Fitting a minibinder to a Vibrio YhcH/YjgK/YiaL family protein

This site posed a problem of mixed chemistry. On the target, a YhcH/YjgK/YiaL family protein from Vibrio, exposed leucines and valines lay among charged side chains, largely on loops. A binder had to cover the greasy patches without stranding the polar groups beside them. All structures here were computed, and every statement about binding is a prediction from those models, not a measurement.

Target sequence: MFTGRWDNLQAYPYIKKNLKHIIQQALKVIEEQTEPGNVVLQPDDVWIEMKHVNTDPADGRMFEIHKQFIDVHVLLAGEEYMGFAHDELVVEDLSLVEHDVYFGSSREGRYVLMKPGELAVFFPGEVHKPQCHLGEASVSLRKAVIKIRQSILQQEQ

Starting binder: MTKEEQLAEAKAEFKPYQKVGKDFSFKHGTDMSDPIARDFYEVMGPILRRMFLEVERLEAEVKALQ

Modelled complex:
Amino acid sequence: MFTGRWDNLQAYPYIKKNLKHIIQQALKVIEEQTEPGNVVLQPDDVWIEMKHVNTDPADGRMFEIHKQFIDVHVLLAGEEYMGFAHDELVVEDLSLVEHDVYFGSSREGRYVLMKPGELAVFFPGEVHKPQCHLGEASVSLRKAVIKIRQSILQQEQ
Amino acid sequence: MTKEEQLAEAKAEFKPYQKVGKDFSFKHGTDMSDPIARDFYEVMGPILRRMFLEVERLEAEVKALQ
């Protein structure tokens, strides 16, 4: 799990160069795209989900993992709490498993505040819960999620 | 048939269903409070899950032979 600013992405030495390259290509598309919807960058392997959504109470959302895809959450407007945990997910719901989503619970959930200009990266197996608020009020968000099949990053140039 | 051949056949069978499910989710989302998404996933959800889990099972079996 990693959080940072997208305008400082090149300065993060622990992020793999080919992952940075894909994120930067996606960020150029995100800057041009104003409407909700999906944009394919590489068929089946890399796409962008542009979202206009509202936050939910953190207690009302399930934790999730992916097994095949990296999530890169890019916040454009609003503020959200990103839930995460270091424990293994207790998988409880497979209703979206065909989309590489495994829902469940963790006893050690924690939250980080995300602001516009920031991104969060979750690798396969990393427990996360996006789109939360901790206060009483729902927050309107404009965000993107970049989906990247992890296996394409294991190939060398 | 070998496990590798079974896996390839299962992937090929799933591919058009996976495309239908992905195309639907790209257009309509997965929010079950939306009646369009609810009606689709009530029918297609169990089919997509079964096919996905079959491929996942065969992938694990092929890996175990390596």

The 66-residue binder began with two helices and their connecting loop against the site. On its first helix, Lys22 paired with target Asp44, and Phe26 lay against target Asn38, Val40 and Trp47. The connecting loop and second helix met the target loop running from Leu94 to His99. A script chose the changes, applying each set to the working design, the best so far.

The first step made Leu48Phe, Phe52Glu and Glu56Lys, and the predicted interface was less stable. Binder Leu48 had rested on target Glu98, Phe52 on Val97 and Glu98, and Glu56 had bonded to Lys67 and Tyr102. The variant could not be placed reliably, but putting an acid near Glu98 and a lysine near Lys67 suggests charge repulsion. The starting design stayed.

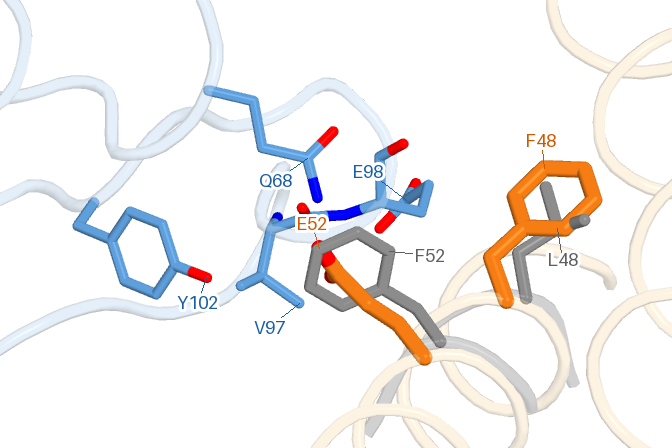
Phe52Glu and Leu48Phe overlaid on the earlier pose near target Val97 and Glu98, with old side chains gray, new ones orange and target residues blue. In every panel, a dashed line is a polar contact in that particular model; the text goes by what most predictions agree on, which may be fewer bonds.

With Gly21Ala and Arg49Lys, predicted affinity went down. Gly21, on the first helix, had grazed target His99, while Arg49, on the second, had lain across Leu94 and Val97. Lysine keeps the charge but lacks arginine's broad, flat end, which may have mattered, although the model was too uncertain to say. Neither change was kept.

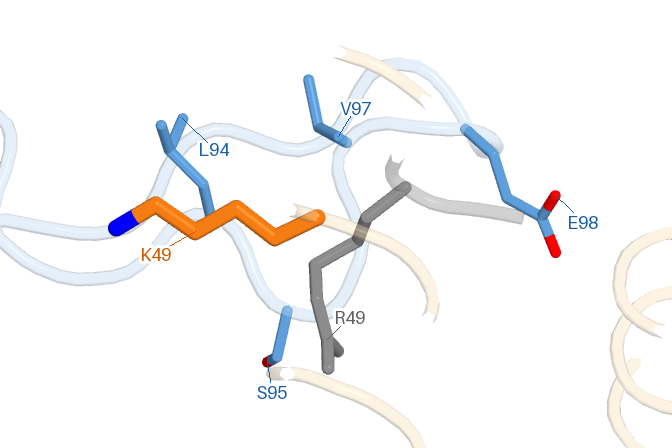
Arg49Lys beside target Leu94, Ser95, Val97 and Glu98.

Phe52Tyr with Glu56Asn hindered predicted binding and was dropped. The first added a hydroxyl to the ring covering target Val97 and Glu98, and the second removed the charge that paired with Lys67. Either could have been costly, and no dependable pose emerged to distinguish them.

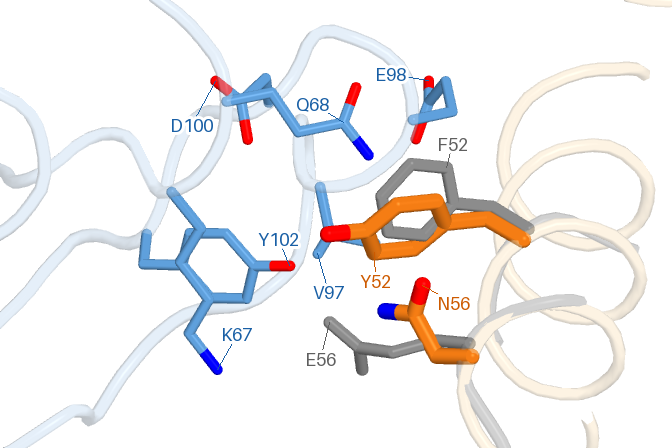
Phe52Tyr and Glu56Asn overlaid on the earlier pose near target Lys67, Val97, Glu98 and Tyr102.

Gly21Ser and Met32Leu brought a predicted gain in affinity. Where glycine had hardly reached the target, Ser21 hydrogen-bonded to Glu98 and His99. In the binder's loop, Leu32 settled against target Leu96, whereas methionine had found no steady partner. The added polar and hydrophobic contacts apparently outweighed the loss of binder Glu56's hydrogen bond to Tyr102. This became the working design.

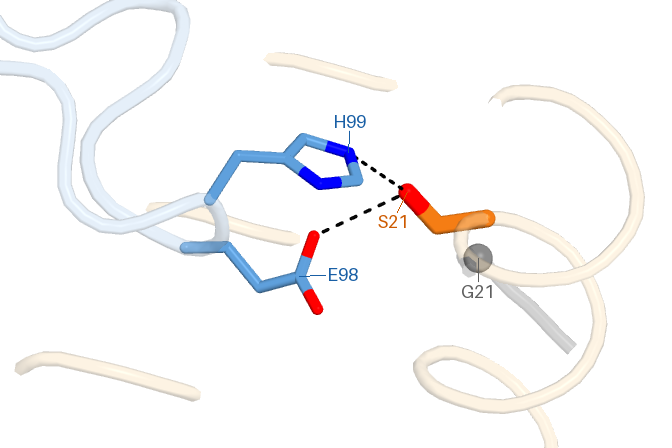
Gly21Ser beside target Glu98 and His99.

After Ser33Asp, Phe52Tyr and Glu56Ala, the modelled interface was far less stable, and the variant was discarded. Binder Ser33 had no regular partner, and Glu56 now only brushed target Tyr102. That made the hydroxyl added near Val97 and Glu98, or the new loop charge, likelier suspects, though the variant's position was unresolved.

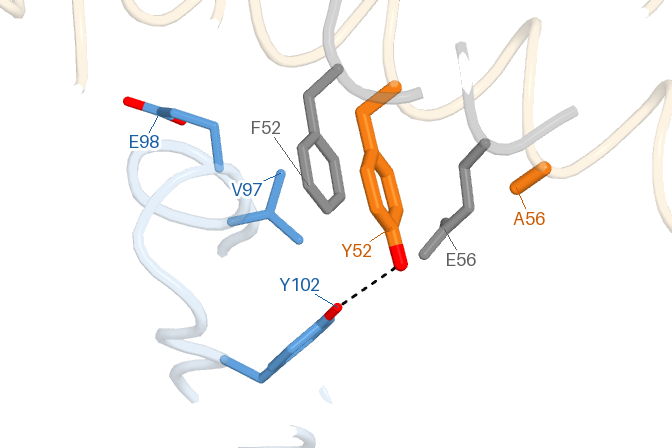
Phe52Tyr and Glu56Ala near target Val97, Glu98 and Tyr102.

Predicted affinity fell with Phe14His and Thr30Ala, which were not retained. Phe14, on the first helix, had leaned on target Glu98, and Thr30, in the loop, on Leu96 and His99. Both replacements offered less nonpolar surface, a plausible cost, but there was no trustworthy model of their contacts.

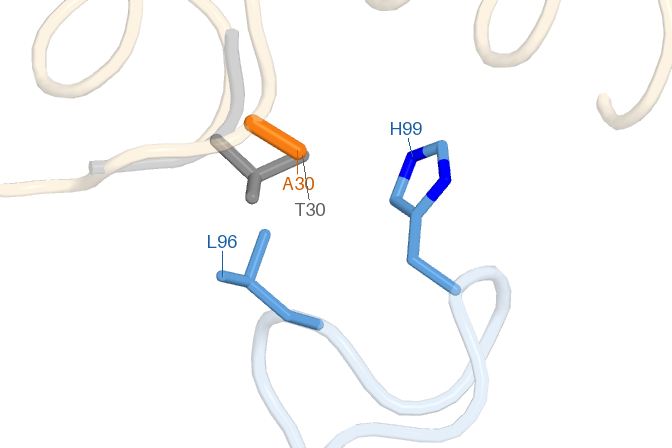
Thr30Ala beside target Leu96 and His99.

Ser25Val, Ala37Val and Tyr41Ala together helped predicted binding greatly. Val25 rested on target His99, which serine had only skimmed, and Val37 came just within reach of Leu96. On the second helix, Ala41 gave up tyrosine's packing and hydrogen bond with His99 but still touched Leu96. The binder's loop also found new partners: Thr30 traded His99 for Val101, Asp31 formed a salt bridge with Arg61, and Leu32 reached Phe103. Removing the bulky ring may have let the loop seat better, though no change was tested alone. All three entered the working design.

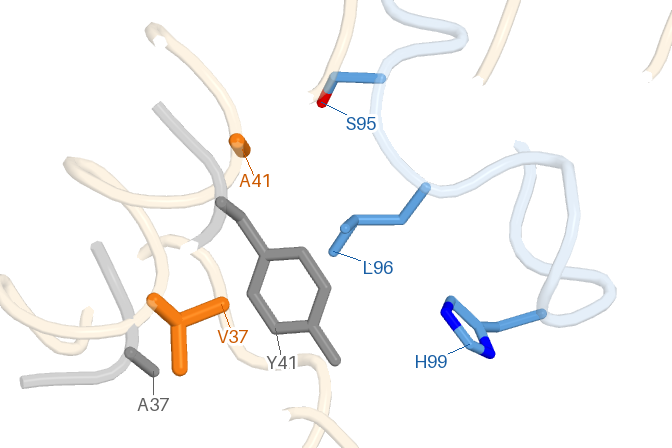
Tyr41Ala and Ala37Val near target Ser95, Leu96 and His99.

Ala41Tyr and Gly45His gave a large predicted loss and were rejected. Tyr41 regained its bond to target His99, and His45 packed against Leu94 and Ser95 and bonded to their backbone, where glycine had scarcely touched. However, binder Thr30 lost Leu96, and Asp31 and Ser33 lost hydrogen bonds to Gln131 and Arg61. Bulk on the second helix seemed to buy local contacts at the loop's expense.

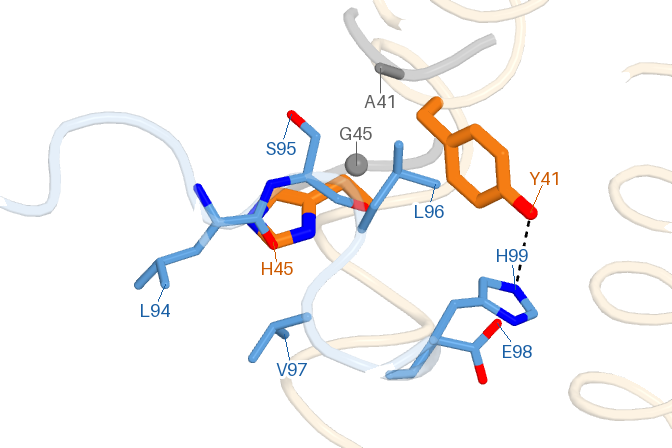
Ala41Tyr and Gly45His against the target loop from Leu94 to His99.

The interface after Ser21Val, Lys22Tyr and Leu32Asp was predicted to be much less stable. Binder Lys22 had only a marginal contact with target His99 in the working design, but valine could not reproduce Ser21's hydrogen bonds, and aspartate put a charge where leucine had covered Leu96 and Phe103. No convincing pose was found, and the set was abandoned.

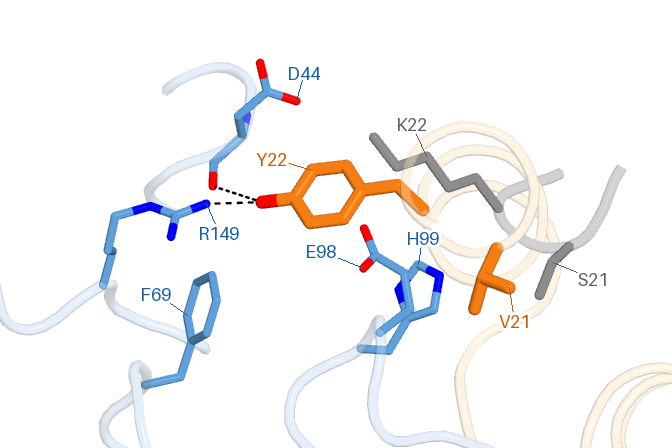
Lys22Tyr and Ser21Val near target Asp44, Glu98 and His99.

With Phe14His, Ser21Asp and Thr30Ser, predicted affinity dropped sharply, so the working design stood. Phe14 had been only lightly touching target Glu98. The variant's placement was uncertain, but Asp21 would have brought a like charge to Glu98, and Ser30 lacked the methyl group of a threonine that had packed against Leu96 and Val101.

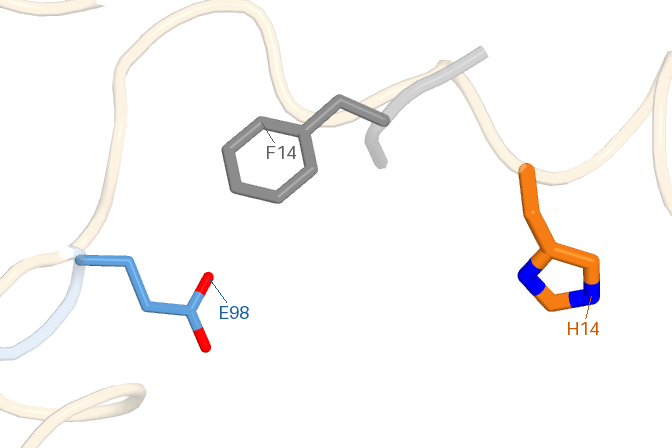
Phe14His overlaid on the earlier pose beside target Glu98.

Phe14Tyr and Ser33Asn helped predicted binding. Tyrosine's hydroxyl turned a glancing contact with target Glu98 into a hydrogen bond. Asn33 exchanged serine's bond to Arg61 for packing and hydrogen bonding with Asp56, plus a bond to the Gly60 backbone. A neutral amide, both donor and acceptor, plausibly suited that mixed surface. Although binder Asp31 lost its bond to Gln131, both changes were carried into the working design.

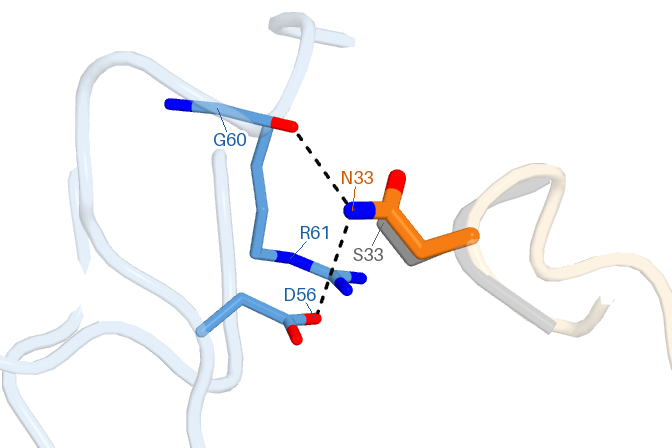
Ser33Asn beside target Asp56, Gly60 and Arg61.

Tyr14Glu, Ser21Ala and Val25Ala produced a large predicted loss and were set aside. Together they stripped the first helix of its hydroxyls bonding to target Glu98 and His99, trimmed its cover over His99, and added an acid near Glu98. That probably explains the result, though the complex could not be modelled with confidence.

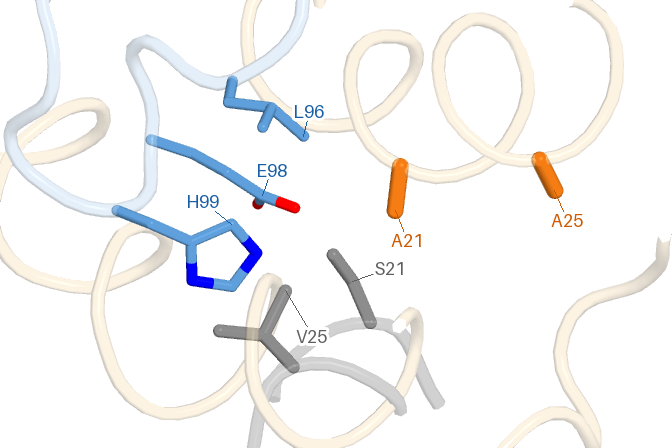
Ser21Ala and Val25Ala overlaid on the earlier pose near target Leu96, Glu98 and His99.

After Asp31Ser, Asn33Glu and Ala41Leu, the computed interface was far less stable. Ser31 made no lasting contact. Glu33 took over the salt bridge to target Arg61, but sat close to the like charge of Asp56, to which asparagine had bonded. Leu41 added contact with Ser95, while binder Thr30 lost Val101 and Arg49 lost Val97, again suggesting crowding from position 41. None was kept.

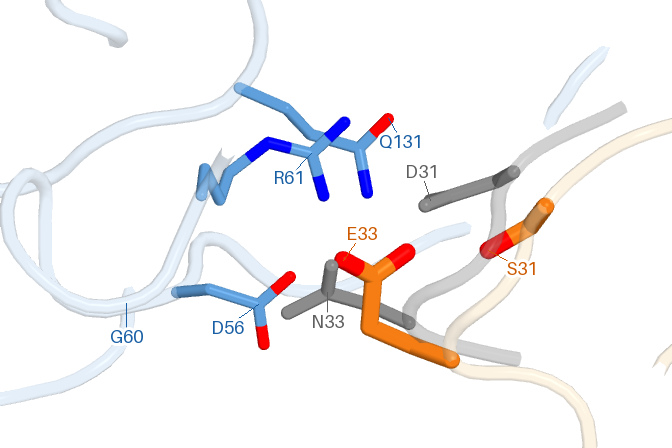
Asn33Glu and Asp31Ser near target Asp56, Gly60, Arg61 and Gln131.

Predicted affinity declined with Asn33Gly and Gly45Ser, and the pair was dropped. Glycine surrendered asparagine's hold on target Asp56 and Gly60, and binder Tyr14 lost its bond to Glu98. Ser45 packed on Ser95 and bonded to its backbone, which apparently did not compensate.

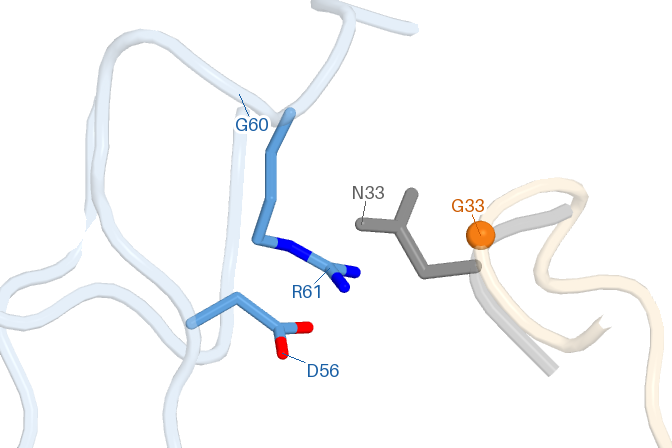
Asn33Gly near target Asp56, Gly60 and Arg61.

Ser21Tyr and Phe52Trp strongly hindered predicted binding and went no further. Tyr21 made extensive contact with target Leu96, Glu98 and His99, including backbone hydrogen bonds, and binder Gln18, Thr30 and Asp31 gained contacts too. Yet Trp52 kept only Val97, Leu48 left Glu98, and Arg49 left Val97. The larger rings may have pried the second helix away from that loop.

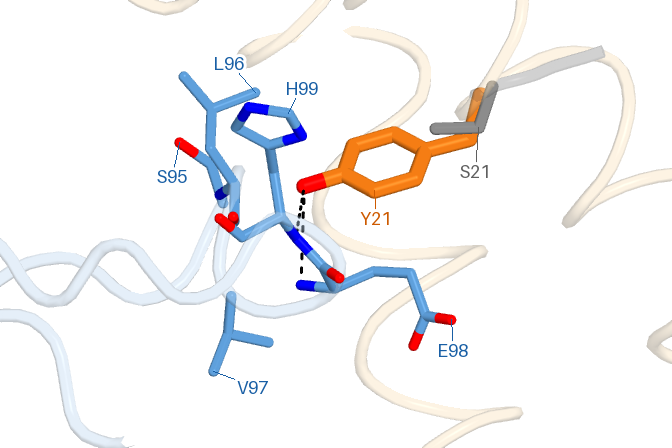
Ser21Tyr against the target loop from Ser95 to His99.

Ser21Val with Phe26Gln led to a large predicted loss, and the binder took a different pose. Val21 lay against target Glu92, Asp93 and Leu94, in place of serine's bonds to Glu98 and His99. Gln26 had no steady partner, whereas phenylalanine had covered Asn38. The original residues probably helped fix the orientation, and both stayed.

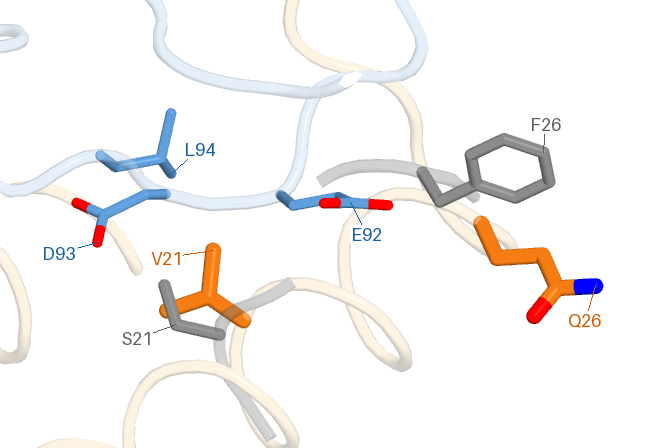
Ser21Val and Phe26Gln, with the old binder laid onto the new pose, near target Glu92, Asp93 and Leu94.

The interface after Asn33Leu, Gly45Tyr and Phe52Met was predicted to be less stable, leaving the working design unchanged. Leu33 packed against target Asp56 and Arg61 but could not replace asparagine's hydrogen bonds. Tyr45 covered Leu94 and Ser95, perhaps displacing binder Arg49, which lost Leu94 and Val97. Met52 let go of Val97 and only grazed Glu98.

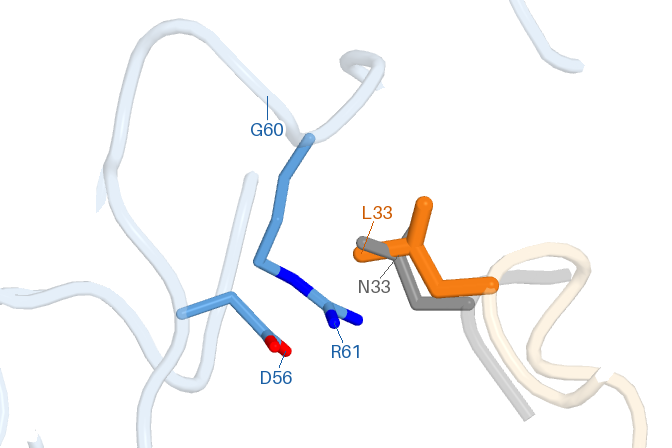
Asn33Leu beside target Asp56, Gly60 and Arg61.

With Thr30Leu, Leu32Met and Phe40Met, predicted affinity fell steeply, and the variant was rejected. Leu30 kept target Leu96 but swapped Val101 for His99, while Met32 kept leucine's partners and added Met62. Binder position 40 made no steady contact either way. Tyr14 lost its bond to Glu98, but these shifts hardly explain so large a drop.

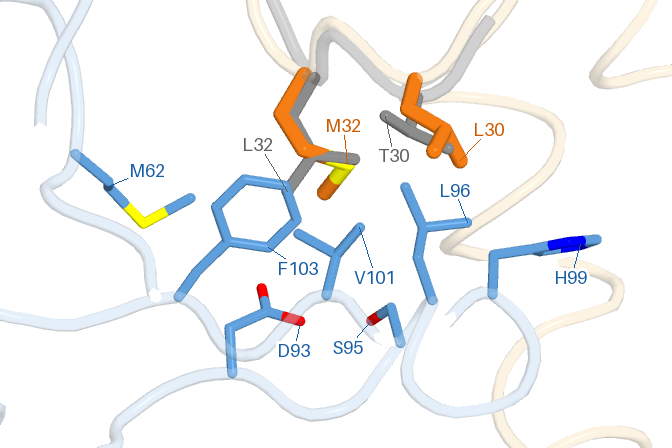
Leu32Met and Thr30Leu near target Met62, Leu96, His99, Val101 and Phe103.

Lys22Glu and Asp31Glu greatly hindered predicted binding and were not adopted. Glu31 kept the salt bridge to target Arg61, added one to Lys51 and escaped aspartate's closeness to Asp56, though binder Asn33 lost its packing there. Lys22 had been paired with target Asp44 in the working design, whereas Glu22 merely brushed His99. The charge reversal was the likelier cause, but it was not isolated.

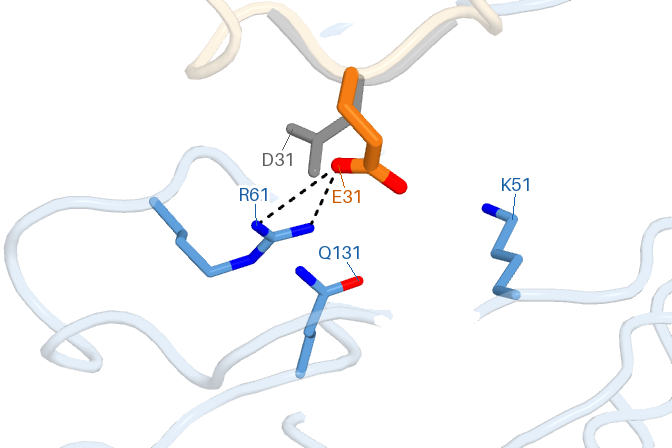
Asp31Glu near target Lys51, Arg61 and Gln131.

The best design overall therefore carried Phe14Tyr, Gly21Ser, Ser25Val, Met32Leu, Ser33Asn, Ala37Val and Tyr41Ala. It had a confidently modelled interface and was predicted to bind far better than the starting design.

Final binder: MTKEEQLAEAKAEYKPYQKVSKDFVFKHGTDLNDPIVRDFAEVMGPILRRMFLEVERLEAEVKALQ

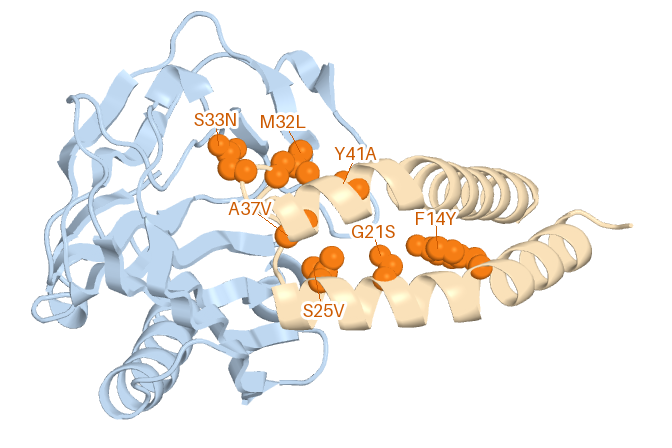
The final complex, with the target pale blue, the binder pale orange and side chains that differ from the start as orange spheres.

Because changes came in groups, the preferences at single positions remain inferences. On the binder's first helix, the predictions favor hydroxyl donors, Tyr14 for target Glu98 and a small Ser21 for Glu98 and His99. They also favor Val25 over His99, Phe26 against Asn38, and a positive Lys22 facing Asp44. In the binder's loop, they favor Thr30 and Leu32 covering target Leu96, Val101 and Phe103, with Asp31 paired to Arg61 and a neutral Asn33 bonding to Asp56 and Gly60.

On the second helix, the predictions favor small residues, Ala41 and Gly45, with Leu48, Arg49 and Phe52 lying along target Leu94, Val97 and Glu98. They argue against new acids near Glu98 or Asp44, charges on the hydrophobic patch, and bulk at binder positions 21, 41 and 45, where extra local contacts repeatedly came with losses elsewhere.